The target is the RNA polymerase sigma factor 70 region 4 type 2 domain-containing protein from Holdemanella.

Target sequence: MIMRIIVLAKLKTTNLIKEVVYINKANRLKEVRPNDALILIKSVGLRKKYEQVLIMRYVYDMSCTEIADALHMEAQTIRNRVCKARKMFDKYVSNL

Starting nanobody, numbered sequentially along the chain shown: QVQLVESGGGLVQAGGSLRLSCAASGFTDRILKMGWYRQAPGKEREFVAAIISVGGDTYYADSVKGRFTISRDNAKNTVYLQMNSLKPEDTAVYYCAVERARRRDSSEPHLYWGQGTQVTVSS

Co-folded model of the target and the binder:
């Protein structure tokens, strides 16, 4: 409850309230400005490895193969990580 | 315009330490990696260390693991290489490198190099 209030206050300060109401799934992050997507992704409070891949995927507009190459990992590992990170993001935005 | 300004090279005694710096300017977004390569006379340029901008993951060549540490100033596009326990084999020109994430339908360069800084380790 207190954490949600703090998060909403931060989003309001950055004028992202409209974006939060519109975005109900991670896939819609590509429909907003990169800086706004970054602020929203960081507001979720994911573990670093999940936040990292969402930023690379949706703010840097990288494919899972490109992310895998950049991180020296297998593409399937990155696809799985992105899938998990998306589910966490979707749960977060559905509870706003 | 993109600029990479290296500093911190010089002559040092074996077993000593140096800290290299590379300030990147003119980049507006999407810096993916910053890092260091080196080239000794008569040899090919080789990877030394890199740091990923998002998340801060670090990577090292086997020959420098445990001796070199790469780091980045979170507020700036500046990368550092702390070189400890230096050996004569570390003598080389050290090049800063910056990799940008590619943009779709862009001919913009993906990889940028500094002019290099000389590191000489005497025995």
């Amino acid at each position: 409850m207190i954490m949600r209030i703090i998060v909403l206050a931060k989003l309001k300060t950055t004028n992202l309230i409209k974006e939060v109401v519109y975005i109900n799934k991670a896939n819609r992050l590509k429909e907003v400005r990169p800086n706004d997507a970054l602020i929203l992704i960081k507001s979720v409070g994911l573990r670093k490895k999940y936040e990292q891949v969402l930023i690379m995927r949706y703010v840097y507009d990288m494919s899972c193969t490109e992310i895998a190459d950049a991180l020296h990992m297998e593409a399937q590992t990155i696809r799985n990580r992105v899938c998990k990170a998306r589910k966490m993001f979707d749960k977060y935005v559905s509870n706003l | 315009q993109v600029q990479l300004v290296e500093s911190g090279g010089g002559l040092v005694q074996a077993g000593g330490s140096l800290r290299l710096s590379c300030a990147a300017s003119g980049f507006t977004d999407r810096i993916l990696k910053m890092g260091w390569y080196r080239q000794a006379p008569g040899k090919e340029r080789e990877f030394v260390a890199a740091i990923i901008s998002v998340g801060g993951d670090t990577y090292y060549a086997d020959s420098v693991k445990g001796r070199f540490t790469i780091s980045r100033d979170n507020a700036k596009n500046t990368v550092y290489l702390q070189m400890n326990s230096l050996k004569p084999e570390d003598t080389a020109v050290y090049y800063c490198a910056v990799e940008r994430a590619r943009r779709r339908d862009s001919s913009e360069p993906h990889l940028y190099w500094g002019q290099g800084t000389q590191v000489t380790v005497s025995s």

Everything that follows, structures and outcomes alike, is computed rather than measured: binding is predicted in silico, from how a model judges each interface.

### Round 1: G55A and Y59F

The first pair of substitutions, G55A and Y59F, both in CDR2, is predicted to be very harmful, and the template stays as it is. In the template, G55 only grazes the target's Q52, while Y59 hydrogen-bonds to the backbone of L71 and packs against L71 and H72. Y59F removes the hydroxyl but keeps the ring; G55A adds a methyl group. The model finds no reliable placement for the pair, so the contacts cannot show which change matters.

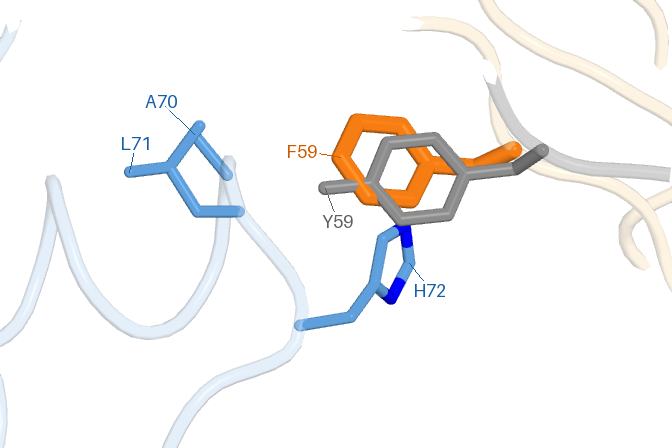
Close-up of Y59F near target residues A70, L71 and H72, with the old side chain gray, the new one orange and the target blue. Throughout, dashed lines are the polar contacts of just the one model drawn; the text counts only contacts that most of the models share.

### Round 2: R30I and R104H

R30I in CDR1 and R104H in CDR3 together rank much worse, so neither is kept. The template's R30 packs on the target's Y60 and hydrogen-bonds to its backbone, and R104 forms a salt bridge with D61. No dependable interface is modelled for the pair. One likely reason is charge: histidine is mostly neutral at ordinary pH and would pair less well with the acidic D61.

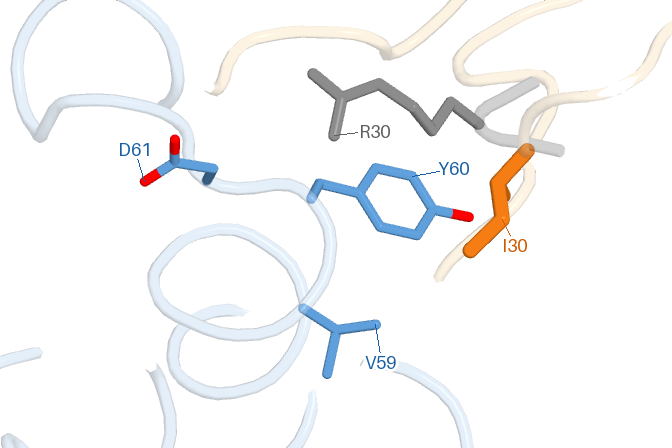
Close-up of R30I near target residues V59, Y60 and D61.

### Round 3: I31L and K33M

With I31L and K33M, both in CDR1, predicted binding is greatly reduced, and the template is unchanged. I31 holds the target's Y60 through a backbone-to-backbone hydrogen bond, which a leucine could in principle also make. K33 lies close to A70 and H72 without firm contact. The new interface is not modelled with confidence, and these modest starting contacts do not explain so large a loss.

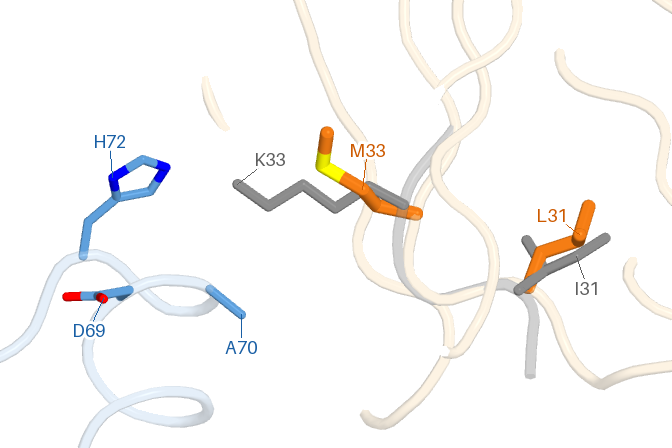
Close-up of K33M and I31L, laid onto the earlier design's pose, near target residues D69, A70 and H72.

### Round 4: I31W and Y59K

I31W in CDR1 and Y59K in CDR2 are predicted to bind worse than the template, which is retained. Here the interface can be read. K59 still packs on the target's L71 and H72 but loses the hydrogen bond to the L71 backbone. W31 only brushes Y60, without the former backbone bond, and the binder's R30 also lets go of the Y60 backbone. F47 gains packing on H72. Lysine's charge probably suits the greasy L71 less well than an aromatic ring does, though I31W may share the blame.

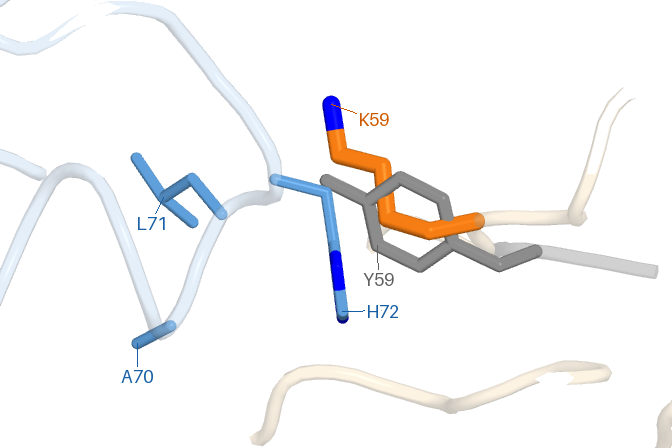
Close-up of Y59K near target residues A70, L71 and H72.

### Round 5: I52V and Y59F

I52V and Y59F, both in CDR2, are predicted to be helpful together, and both are carried forward into a new template. V52 still packs on the target's L71 despite being one carbon smaller. F59 keeps its packing on L71 and H72 while giving up the hydrogen bond to the L71 backbone. The less polar ring may suit L71 well enough to offset that bond, but the pair does not show how much each change contributes. Y59F also appears in round 1, where its partner was G55A, so the company it keeps seems to matter.

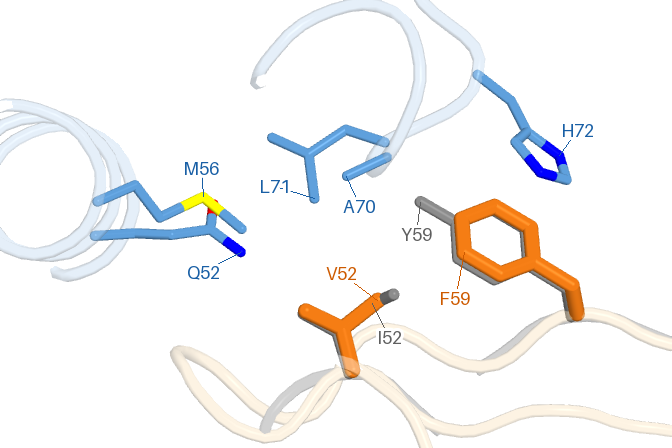
Close-up of Y59F and I52V near target residues Q52, M56, A70, L71 and H72.

### Round 6: L32K and D57N

Adding L32K in CDR1 and D57N in CDR2 makes predicted binding much weaker, and both are dropped. L32 packs on the target's M62 and A70, and D57 hydrogen-bonds to Q52. The model offers no trustworthy arrangement for the new pair. A plausible cause is lysine's positive charge, which is poorly matched to the nonpolar M62 and A70; the part played by D57N is unresolved.

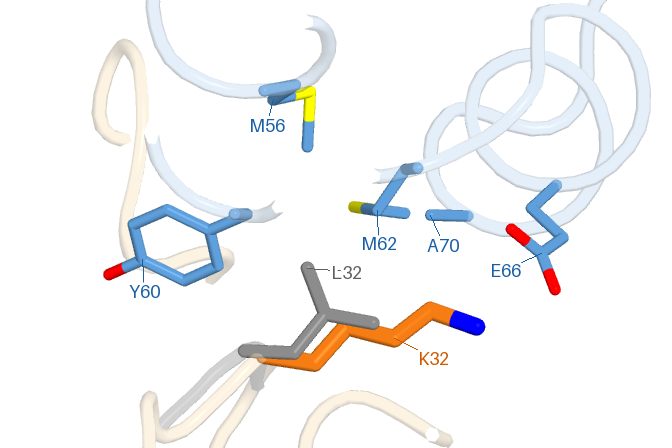
Close-up of L32K, laid onto the earlier design's pose, near target residues M56, Y60, M62, E66 and A70.

### Round 7: R30F and F59Y

R30F in CDR1, joined with F59Y, which restores the starting residue in CDR2, ranks much worse than the template, and the template stands. R30 packs on the target's Y60, and F59 on L71 and H72. Phenylalanine could in principle pack on Y60, and tyrosine at 59 already had a place in the starting interface. With no settled structure for the pair, the contacts do not explain the drop.

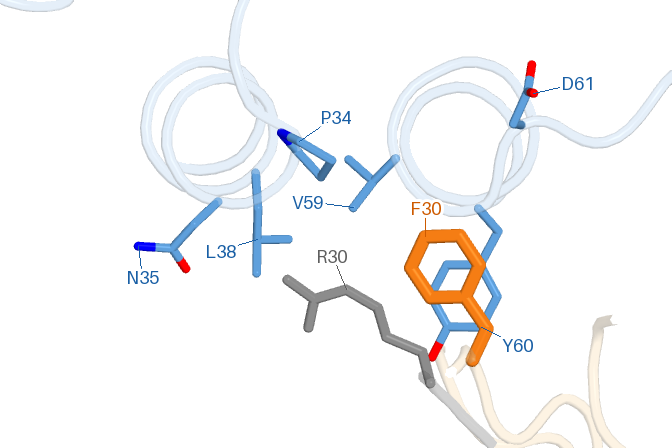
Close-up of R30F, laid onto the earlier design's pose, near target residues P34, N35, L38, V59, Y60 and D61.

### Round 8: I31E and D57E

I31E in CDR1 and D57E in CDR2 are predicted to be very harmful, and the template does not change. In it, I31 makes a backbone hydrogen bond to the target's Y60, and D57 hydrogen-bonds to Q52. Glutamate at 57 keeps the negative charge but is one carbon longer, which may disturb the fit to Q52. I31E puts a charge where there was a greasy side chain, and could be equally responsible. The modelled interface is too uncertain to decide.

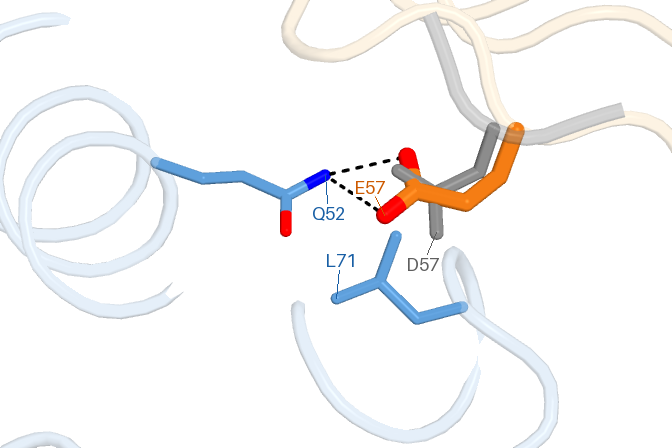
Close-up of D57E near target residues Q52 and L71.

### Round 9: D57I and F59Q

For D57I and F59Q, both in CDR2, predicted binding is far weaker, and neither is adopted. The pair swaps the character of two contacts: isoleucine cannot make D57's side-chain hydrogen bond to the target's Q52, and glutamine replaces the ring that packs on L71 and H72 with a polar chain. That double mismatch probably accounts for the loss of a confident interface, though the two effects cannot be separated.

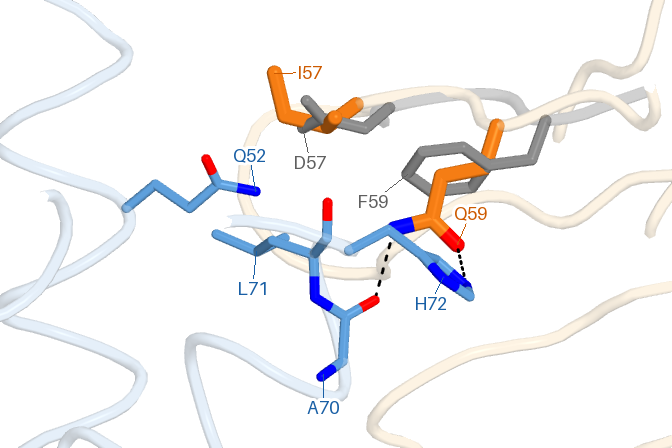
Close-up of F59Q and D57I near target residues Q52, A70, L71 and H72.

### Round 10: L32A and S53V

L32A in CDR1 and S53V in CDR2 together rank better, and both join the template. A32 keeps its contact with the target's M62 but gives up A70. V53 now packs on Y60, which S53 only skimmed. In CDR3, A101 gains packing on M62 and R102 a salt bridge with D61, while E99 comes near the like-charged D69. I31 loses its backbone bond to Y60. Valine's greasier surface probably helps against Y60, but the gain belongs to the pair as tested.

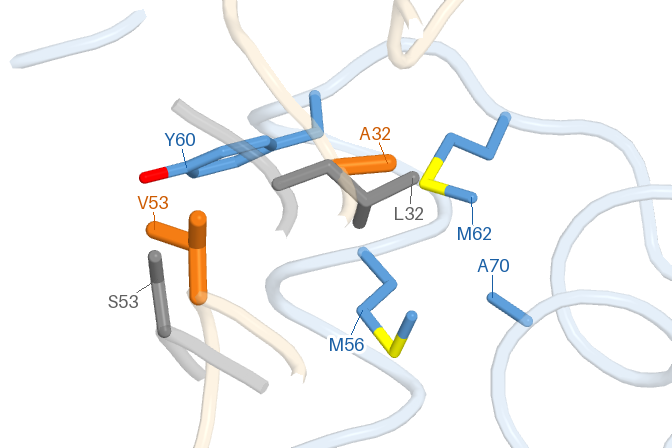
Close-up of L32A and S53V near target residues M56, Y60, M62 and A70.

### Round 11: I31W and K33S

I31W and K33S, both in CDR1, are predicted to bind much worse, so the template holds. I31 now only grazes the target's Y60, but K33 is well engaged: it packs on A70, hydrogen-bonds to that residue's backbone and makes another hydrogen bond to H72. Serine is short and uncharged and probably cannot replace these contacts. The model gives no firm interface, and I31W may add to the harm.

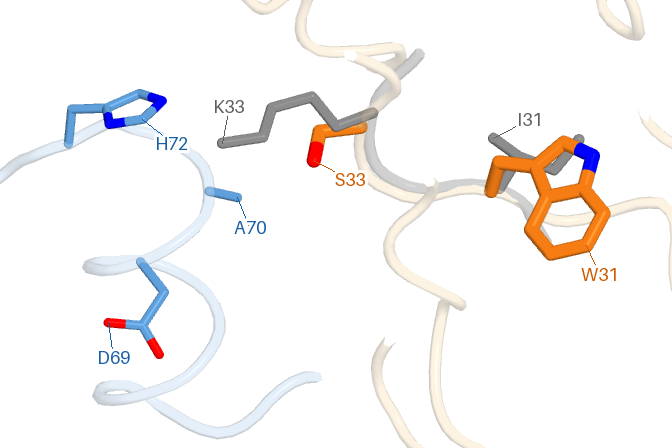
Close-up of K33S and I31W near target residues D69, A70 and H72.

### Round 12: V52M and R102Q

With V52M in CDR2 and R102Q in CDR3, predicted binding is sharply reduced, and the template remains. V52 packs on the target's L71, while R102 packs on D61 and forms a salt bridge with it. Glutamine is neutral and cannot form that salt bridge, a likely part of the loss. The longer methionine may also fit poorly; without a confident structure, the two stay entangled.

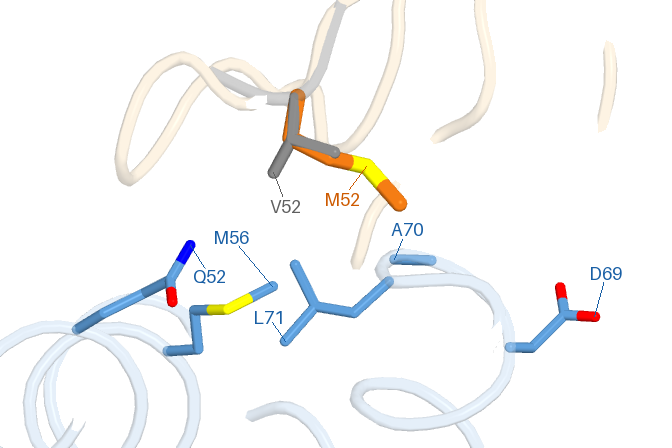
Close-up of V52M, laid onto the earlier design's pose, near target residues Q52, M56, D69, A70 and L71.

### Round 13: D29F and R30F

D29F and R30F, neighbors in CDR1, are predicted to be helpful as a pair, and the template takes up both. Position 29 has no steady contact with the target before or after. At 30, phenylalanine packs on V59 and Y60, just as arginine did. An aromatic, uncharged side chain may suit these two residues better, but the contacts are the same and do not establish it. R30F was also in round 7, with F59Y, so its effect appears to depend on context.

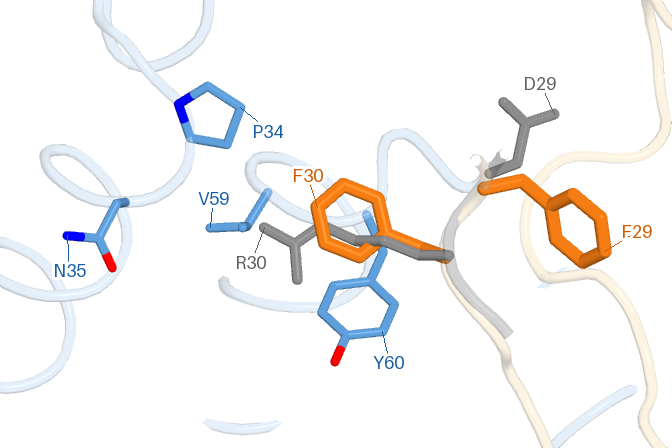
Close-up of R30F and D29F near target residues P34, N35, V59 and Y60.

### Round 14: R102L and R103Y

R102L and R103Y, both in CDR3, rank worse than the template and are set aside. L102 loses the salt bridge with the target's D61 and only skims Y60, D61 and E66. Y103 keeps its backbone hydrogen bond to E66 and its packing there, but not R103's salt bridge with D69. R104 gains some packing on E66. Removing two positive charges from an acidic patch is the likely cost.

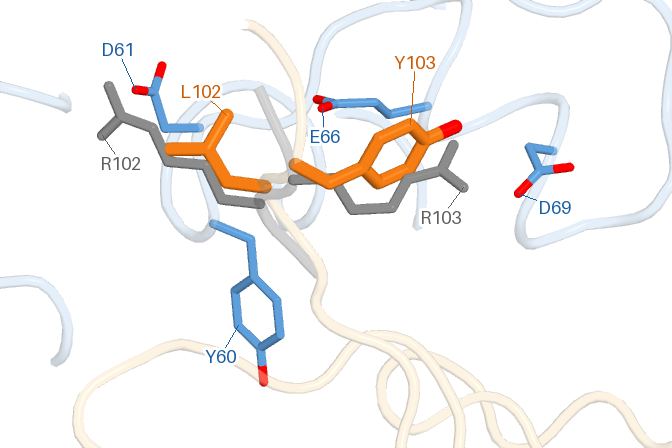
Close-up of R103Y and R102L near target residues Y60, D61, E66 and D69.

### Round 15: I31L and F59I

Predicted binding is much weaker with I31L in CDR1 and F59I in CDR2, and the template is kept. L31 touches the target's Y60 as lightly as I31 did. I59 still packs on H72 but no longer on L71, and K33 loses its hydrogen bond to the A70 backbone. Isoleucine is greasy but has no flat aromatic ring, which may be why it covers less of this surface.

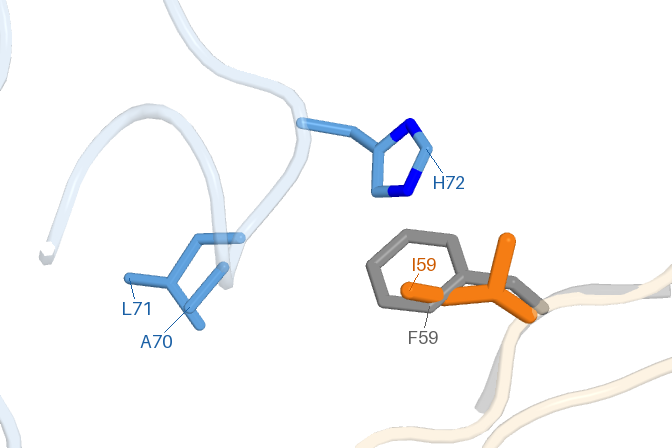
Close-up of F59I near target residues A70, L71 and H72.

### Round 16: K33N and F59L

K33N in CDR1 and F59L in CDR2 are together predicted to be very harmful, leaving the template in place. K33 packs on the target's A70 and hydrogen-bonds to its backbone and to H72; F59 packs on L71 and H72. Asparagine is shorter and uncharged, so it probably cannot stand in for lysine. Leucine also gives up the aromatic ring, and no reliable interface remains to divide the blame.

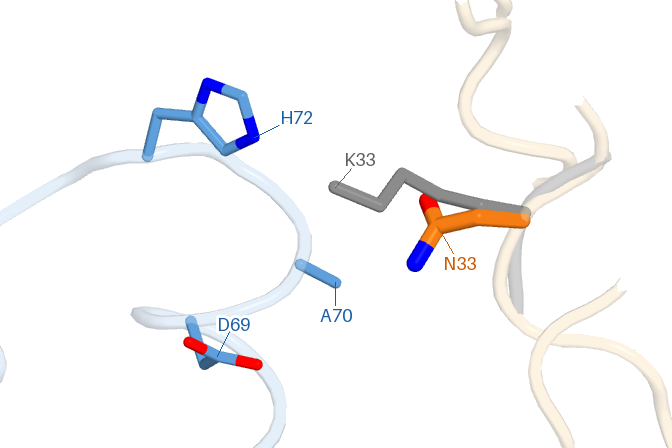
Close-up of K33N, laid onto the earlier design's pose, near target residues D69, A70 and H72.

### Round 17: I31Y and R104H

I31Y in CDR1 and R104H in CDR3 rank much worse, and the template is untouched. I31 barely meets the target's Y60, but R104 is now a hub: it forms salt bridges with D61 and E66, a side-chain hydrogen bond to the D61 backbone and a backbone hydrogen bond to E66. A mostly neutral histidine would weaken the charge pairing, which plausibly explains why no confident interface is modelled.

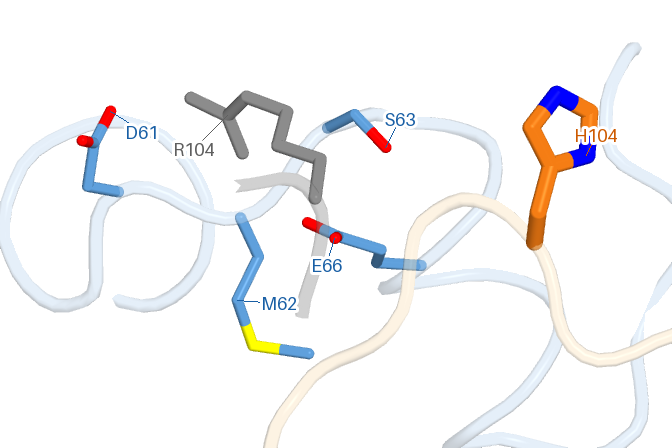
Close-up of R104H, laid onto the earlier design's pose, near target residues D61, M62, S63 and E66.

### Round 18: D57R and R104G

D57R in CDR2 and R104G in CDR3 make predicted binding far worse, and neither is kept. D57 hydrogen-bonds to the target's Q52 and packs on L71; arginine is much larger and reverses the charge. Glycine has no side chain with which to pair with D61 and E66. Losing those salt bridges is probably costly, though D57R may be just as damaging.

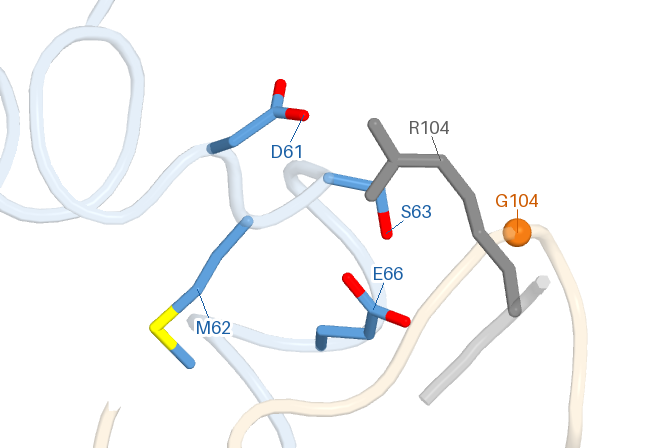
Close-up of R104G, laid onto the earlier design's pose, near target residues D61, M62, S63 and E66.

### The final design

The best design is the template from round 13, which carries D29F, R30F, L32A, I52V, S53V and Y59F. It is predicted to bind much better than the starting nanobody.

Final sequence: QVQLVESGGGLVQAGGSLRLSCAASGFTFFIAKMGWYRQAPGKEREFVAAIVVVGGDTFYADSVKGRFTISRDNAKNTVYLQMNSLKPEDTAVYYCAVERARRRDSSEPHLYWGQGTQVTVSS

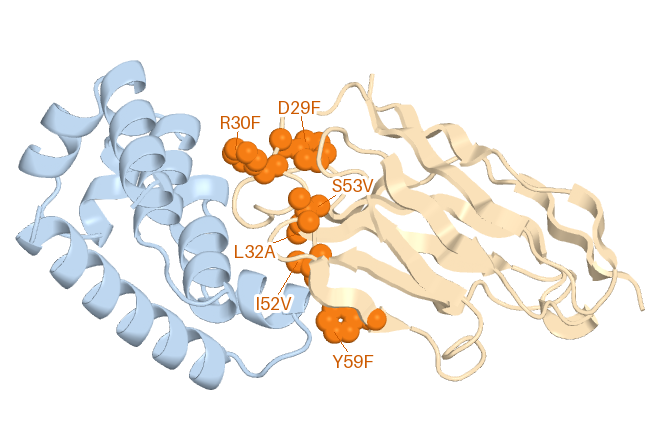
The whole final complex, with the target pale blue, the binder pale orange and the side chains that differ from the start shown as orange spheres.

### What this target wants from a binder

The predictions favor a binder that meets the target's greasy and acidic surfaces with different loops. In CDR3, R102, R103 and R104 face D61, E66 and D69, and want to stay positively charged: every neutral replacement tried there is in a losing pair.

CDR2 supplies most of the greasy contact. Position 59 favors an aromatic ring against L71 and H72; lysine, glutamine, isoleucine and leucine all appear in losing pairs, and phenylalanine is in the final design. V52 packs on L71, V53 on Y60, and V54, never varied, on Q52, I55, M56 and Y60. D57 is best left alone, since asparagine, glutamate, isoleucine and arginine all coincide with large losses.

In CDR1, K33 favors its long, charged side chain near A70 and H72. A small nonpolar residue serves at 32, beside M62, where lysine appears in a losing pair. Phenylalanine at 30 packs on V59 and Y60, but it succeeds in one pair and fails in another. Isoleucine at 31 is safest kept, although its contact is slight and the reason is unclear.

The things to avoid are neutralizing the CDR3 arginines, putting charge against greasy residues and shortening K33. Because substitutions were tested in pairs, these remain leanings rather than proven single effects.